Side-chain substitutions in a nanobody directed at a glutaredoxin family protein

A single tryptophan occurs in the target, a glutaredoxin family protein from Micrococcaceae, and it sits in a loop at the site examined here. It directly follows a strand bearing a valine and a phenylalanine, and both acidic and basic residues lie nearby. All structures and changes in binding described below were inferred by computation, and none was observed experimentally.

Target sequence: MSDHVHVEVLTKPGCHLCAEALATTEAACAEFGLSYTETNIENDAALLTQFAEEIPVLRINGTVRDFWKFDPARLRRLLAEATGPSAGR

Starting nanobody (VHH) sequence: QVQLVESGGGLVQAGGSLRLSCAASGYTSSILAMGWYRQAPGKERELVAGIFTDDGRTYYADSVKGRFTISRDNAKNTVYLQMNSLKPEDTAVYYCAAFDTRYQRFAYWGQGTQVTVSS

Predicted complex (target, then binder):
Amino acid sequence: MSDHVHVEVLTKPGCHLCAEALATTEAACAEFGLSYTETNIENDAALLTQFAEEIPVLRINGTVRDFWKFDPARLRRLLAEATGPSAGR
Amino acid sequence: QVQLVESGGGLVQAGGSLRLSCAASGYTSSILAMGWYRQAPGKERELVAGIFTDDGRTYYADSVKGRFTISRDNAKNTVYLQMNSLKPEDTAVYYCAAFDTRYQRFAYWGQGTQVTVSS
Repeated sequence: MSDHVHVEVLTKPGCHLCAEALATTEAACAEFGLSYTETNIENDAALLTQFAEEIPVLRINGTVRDFWKFDPARLRRLLAEATGPSAGR
Repeated sequence: QVQLVESGGGLVQAGGSLRLSCAASGYTSSILAMGWYRQAPGKERELVAGIFTDDGRTYYADSVKGRFTISRDNAKNTVYLQMNSLKPEDTAVYYCAAFDTRYQRFAYWGQGTQVTVSS
């Protein structure tokens, strides 16, 4: 099982902000050599209950760090913090 | 305990302005963002505007961009929504909400305040 940073974007069909959020996440993850997971919440009743009104949602290692429209500069800072040794010393 | 108390709703003519206020008590550092949502009869609740508490970054739905401004007075733990150039389509119940990272959701909601825009 992986020790590395897990980046996840929660989306749903019909979400007009989601394409931009995914593009922002893809670009930032590529800068740090990271991958990310897209999770469509329409297929998960628990996630729908929890997040339907916040989509798109950014989670890093299970913690929500951004939603609605993602900020590229903030995302890069969060990834730098999460990858610490490679980014912040 | 975080509690949100809204004020400023009412009846206004198209083209007019209203300012909504949301006073937060019991505020805690675990609040990531505060926002205004609205719900018109027969429609799903939708985001109107939001503000992040760590850096003050704002977000607006396209339907209100350029007309509405969200702001926060950190000293008073109060969030405002200045609504200008109001349209009948803005008629809705407006809710203030706060996202708590401990619960990973918008855990706190105000009672809602009615905004009615007449033509």

Numbering runs sequentially along each chain rather than by an antibody scheme. Every substitution was made in the binder, and each step was compared with the baseline, the best design up to that point.

1. Ala33Pro/Phe52Leu altered a CDR1 and a CDR2 residue, both of which rested against target Phe67 and Trp68. The variant was predicted to bind far worse and was discarded. It could not be placed reliably on the target, so no contacts were available to explain the loss, and either substitution might have caused it.

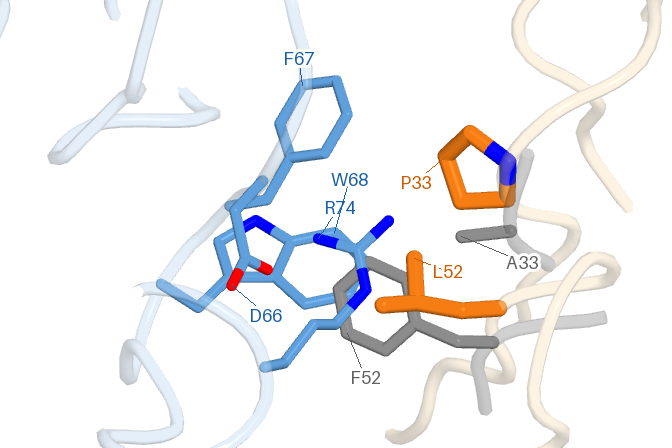
Ala33Pro/Phe52Leu is shown with old side chains in gray, new ones in orange, and target Asp66, Phe67, Trp68 and Arg74 in blue. Each close-up shows one of several predicted models, with close polar atoms joined by dashes; some don't hold up in repeat predictions, and the text doesn't count them.

2. Asp54Tyr/Tyr103His replaced a CDR2 aspartate that formed a salt bridge with target Arg74 and a CDR3 tyrosine that grazed target Gln50. Predicted affinity decreased, and the baseline stood. The new tyrosine lay against Arg74, while the histidine found no lasting partner. The lost charge pair was a plausible cause, although it was not tested alone.

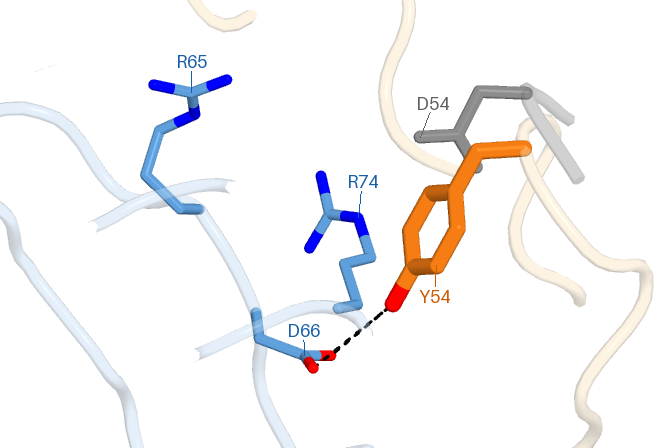
Asp54Tyr is shown beside target Arg65, Asp66 and Arg74.

3. Ile51Val/Arg57Pro changed two CDR2 residues. The isoleucine only brushed target Trp68, whereas the arginine formed salt bridges with target Asp66 and Asp71, hydrogen-bonded to the backbone of target Lys69 and lay close to target Arg74. The pair was predicted to bind better and became the baseline. The valine remained marginal, the proline contacted target Asp71 and Arg74, and binder Phe52 now reached target Asp66 and Arg74. Binder Asp55 also no longer sat near the like-charged Asp71. Relief of charge repulsion may have outweighed the lost salt bridges.

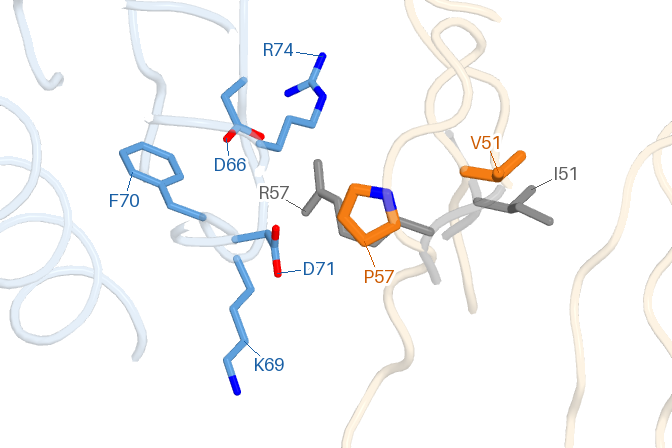
Ile51Val/Arg57Pro is shown with target Asp66, Lys69, Asp71 and Arg74.

4. Phe99Tyr added a hydroxyl to a CDR3 ring that touched target Phe51, Val64 and Phe67. This lowered predicted affinity and was not kept. The tyrosine retained the latter two contacts but lost Phe51, while binder Asp55 gained a salt bridge with target Arg77. The hydrophobic patch probably accommodated a polar group poorly.

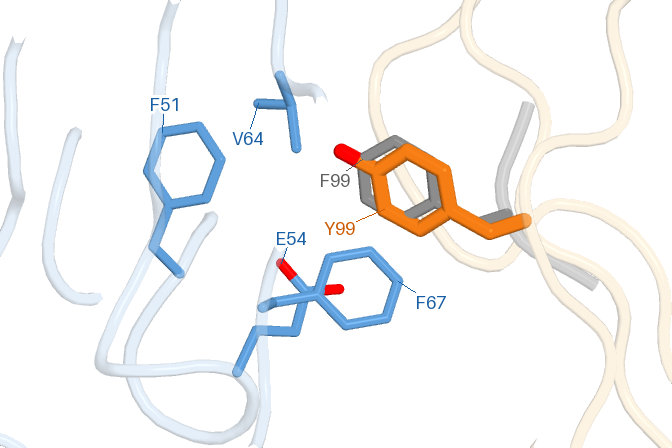
Phe99Tyr is shown among target Phe51, Glu54, Val64 and Phe67.

5. Pro57Tyr exchanged the CDR2 proline lying against target Asp71 and Arg74. Predicted affinity increased, and the tyrosine was carried forward. It kept both partners, and binder Asp55 gained a salt bridge with Arg74 and contact with target Arg77, although binder Ala33 lost target Trp68. A broad, uncharged ring may have offered the arginine a better surface to lie on.

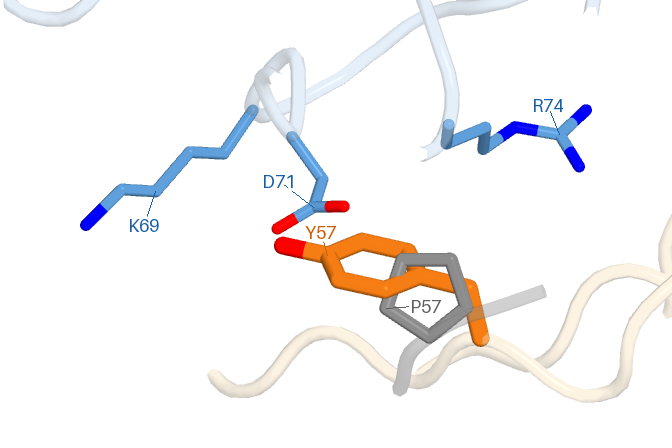
Pro57Tyr is shown with target Lys69, Asp71 and Arg74.

6. Phe52Gln put an amide in place of the CDR2 ring that contacted target Asp66, Phe67, Trp68 and Arg74. A large decrease in predicted affinity followed, leaving the baseline as it was. The glutamine hydrogen-bonded to Asp66 and Arg74 but reached neither aromatic residue, and binder Tyr57 lost Arg74. The new hydrogen bonds apparently could not repay the lost packing.

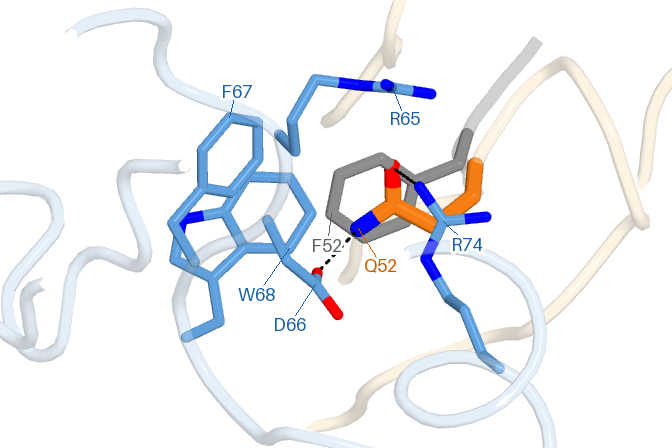
Phe52Gln is shown with target Asp66, Phe67, Trp68 and Arg74.

7. Leu32Val shortened a CDR1 side chain that leaned on target Val64 and Arg65. The variant was predicted to bind worse, so leucine stayed. Valine made no consistent contact with the target, presumably because it was too short to reach the strand.

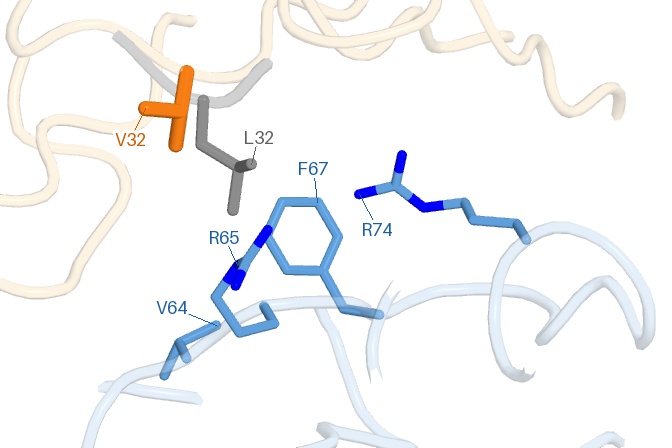
Leu32Val is shown near target Val64, Arg65 and Phe67.

8. Ala33Phe/Tyr59Val enlarged a CDR1 residue touching target Phe67 and shrank a CDR2 residue touching target Leu17, Trp68 and Lys69. Predicted affinity increased, and both substitutions entered the baseline. The phenylalanine met Phe67 and Trp68, while the valine kept only Trp68. Binder Asp54 gained a salt bridge with target Arg65, and binder Thr101 and Gln104 reached target Thr63 and Phe51, respectively. Some contacts lapsed, including binder Phe52 with Trp68 and binder Phe99 with Phe51. Fuller coverage of the target's aromatic pair may have helped, but neither substitution was isolated.

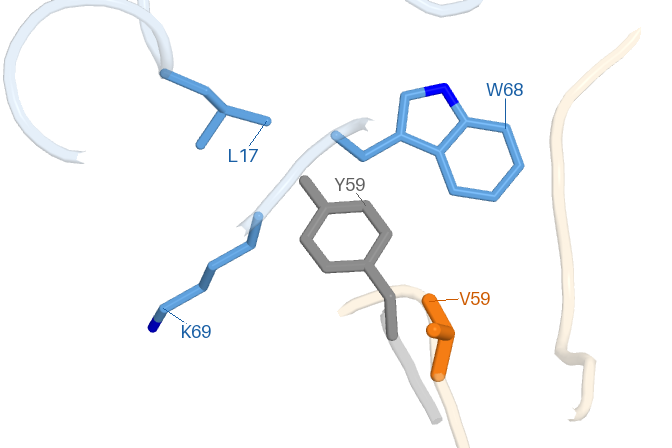
Tyr59Val is shown with target Leu17, Trp68 and Lys69.

9. Gln104Glu placed a charge on a CDR3 residue that touched target Phe51 and Val64 and hydrogen-bonded to the Val64 backbone and, through its own backbone, to target Gln50. Predicted affinity was essentially unchanged, and glutamine was retained. Glutamate traded the bond to Val64 for a salt bridge with target Arg59 and preserved the rest, which suggested a roughly even exchange.

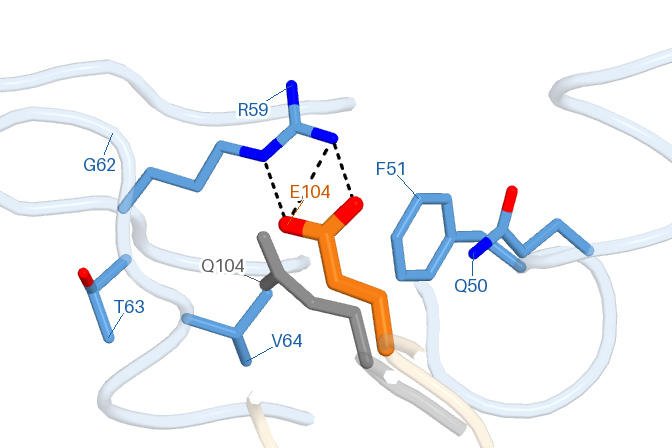
Gln104Glu is shown with target Gln50, Phe51, Arg59 and Val64.

10. Phe33Trp/Phe106Ile altered two rings on target Phe67 and Trp68, of which the second, in CDR3, also touched target Glu54. The variant was predicted to bind about as well as the baseline and was not adopted. The tryptophan kept only Phe67 and the isoleucine only Glu54. New hydrogen bonds, from binder Tyr37 to target Glu54 and from the binder Tyr60 backbone to target Lys69, may have offset the reduced packing.

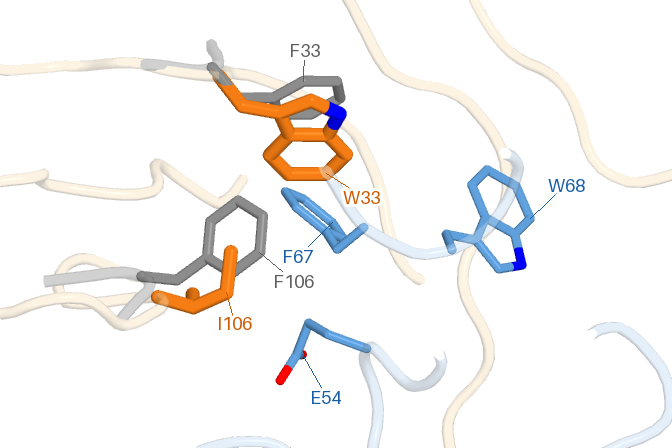
Phe33Trp/Phe106Ile is shown with target Glu54, Phe67 and Trp68.

11. Phe99Val removed the CDR3 ring resting on target Val64 and Phe67. Predicted affinity decreased sharply, and the variant was set aside. The valine had no stable partner and the binder shifted, parting its Leu32 from target Val64, its Phe33 from target Trp68 and its Asp54 from target Arg74. The ring therefore seemed to help seat the whole interface.

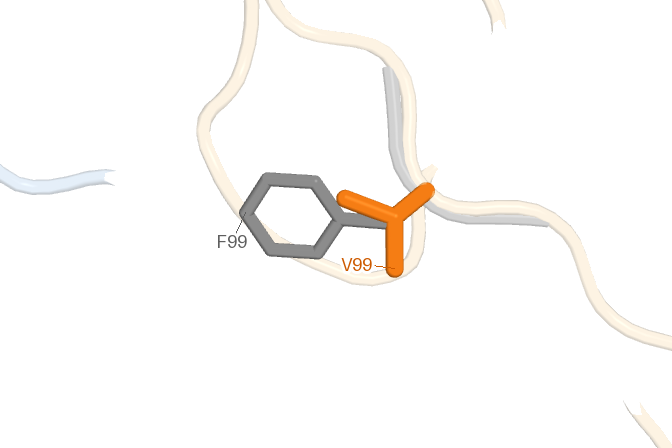
Phe99Val is shown with the old binder laid onto the new pose and no target residue near enough to draw.

12. Val59Tyr/Phe99Val restored the original tyrosine where valine touched target Trp68, and again took the CDR3 ring off target Val64 and Phe67. The combination was predicted to bind far worse and was dropped. No dependable model of the complex emerged, but the preceding step suggested that losing binder Phe99 was sufficient cause.

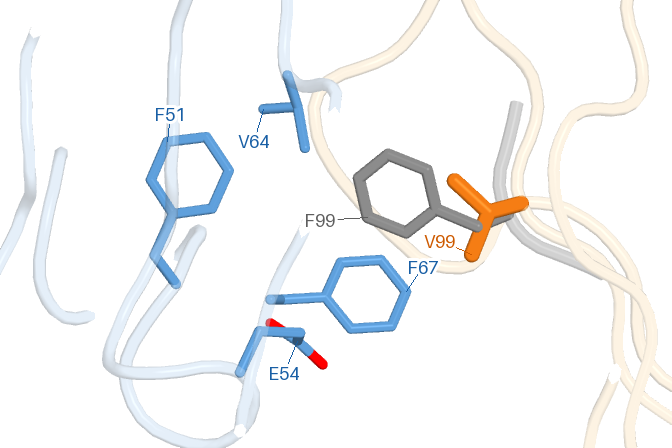
Phe99Val is shown with target Phe51, Glu54, Val64 and Phe67, the variant being laid onto the earlier design's pose.

13. Phe106Tyr added a hydroxyl to the CDR3 ring against target Glu54, Phe67 and Trp68. Predicted affinity decreased greatly, and phenylalanine remained. The tyrosine touched only Glu54, and binder Gln104 lost target Phe51. Isoleucine had given up the same aromatic contacts in step 10 without net cost, albeit alongside another substitution, so the difficulty may have lain in accommodating the hydroxyl.

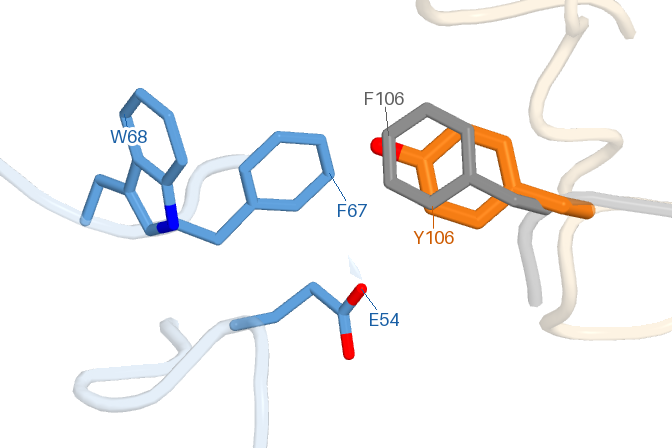
Phe106Tyr is shown beside target Glu54, Phe67 and Trp68.

14. Phe33Ile/Asp54Glu replaced the CDR1 ring on target Phe67 and Trp68 and lengthened the CDR2 acid that by then paired with target Arg65, Arg74 and Arg77. This design was predicted to bind worse and was not retained. In a shifted pose, the isoleucine kept only Phe67 and the glutamate only Arg65. Reduced packing, a displaced carboxylate or both could have been responsible.

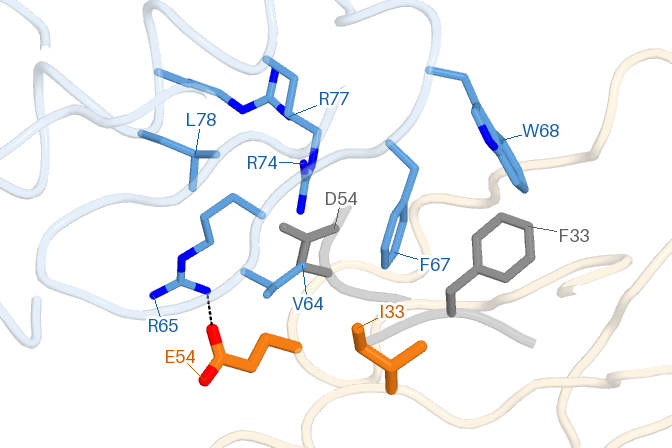
Phe33Ile/Asp54Glu is shown with target Arg65, Phe67, Trp68, Arg74 and Arg77.

15. Phe52Asp/Gln104Thr changed the CDR2 ring on target Asp66, Phe67 and Arg74 and the CDR3 glutamine engaging target Gln50, Phe51 and Val64. The baseline held, as predicted affinity decreased steeply. The binder moved, with the aspartate forming salt bridges to target Arg65 and Arg74 and the threonine merely skimming target Gln50, Arg59 and Gly62. Complementary charge apparently did not compensate for the packing lost at the two positions.

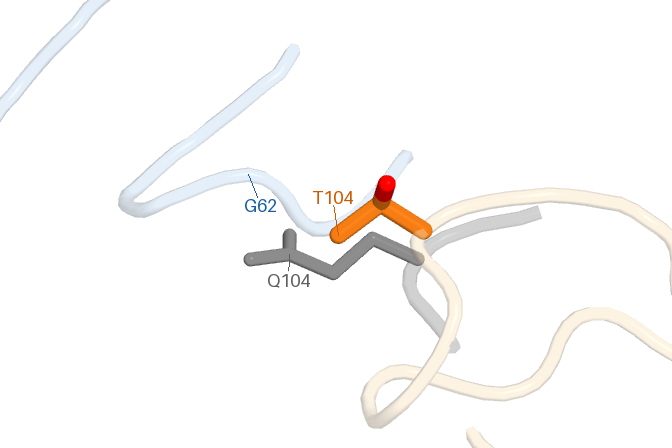
Gln104Thr is shown near target Gly62, with the old binder laid onto the new pose.

16. Phe52Ser put a small polar residue in place of the same ring on target Asp66, Phe67 and Arg74. It was predicted to bind far worse and was rejected. Serine made only glancing contact with Arg74, and binder Leu32, Asp55 and Thr101 each lost a contact. As with glutamine, the ring's missing surface was the likely cause.

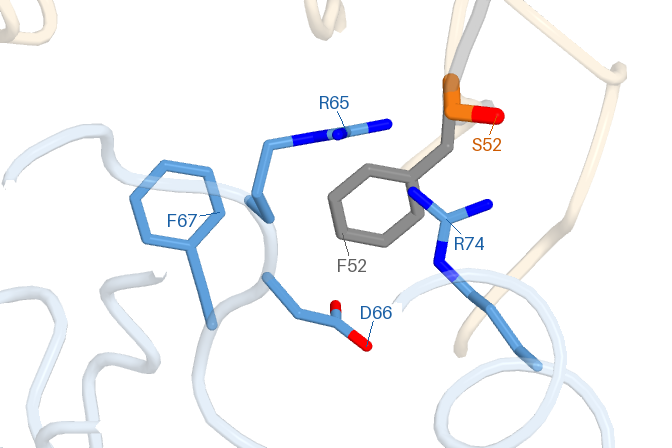
Phe52Ser is shown with target Arg65, Asp66, Phe67 and Arg74.

The best design overall arose in step 8 and differed from the start by Ala33Phe/Ile51Val/Arg57Tyr/Tyr59Val. It was predicted to bind far better than the starting nanobody, with a confidently modelled interface.

Final sequence: QVQLVESGGGLVQAGGSLRLSCAASGYTSSILFMGWYRQAPGKERELVAGVFTDDGYTVYADSVKGRFTISRDNAKNTVYLQMNSLKPEDTAVYYCAAFDTRYQRFAYWGQGTQVTVSS

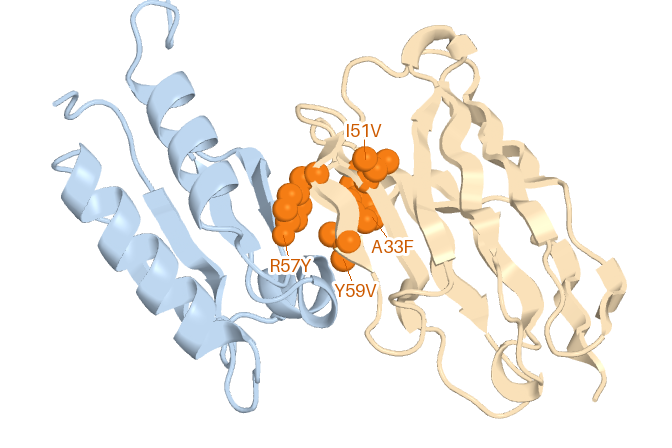
The whole final complex is shown with the target in pale blue, the binder in pale orange and side chains differing from the start as orange spheres.

Taken together, the predictions favored a binder that covered target Val64, Phe67 and Trp68 with large nonpolar side chains. Binder Phe52 and Phe99 had the clearest support, joined by Phe106 and a full-length leucine at position 32. Binder Phe33 was favored in combination with Val59, and position 104 accepted glutamine or glutamate. Opposite target Arg65, Arg74 and Arg77, the preferred design carried aspartates at binder positions 54 and 55 and an uncharged tyrosine at 57. The predictions disfavored small or polar residues at binder position 52, valine at 32 or 99, and an added hydroxyl at 99 or 106. With less certainty, since the evidence came from paired substitutions, they also argued against replacing binder Asp54 or keeping a positive charge at position 57.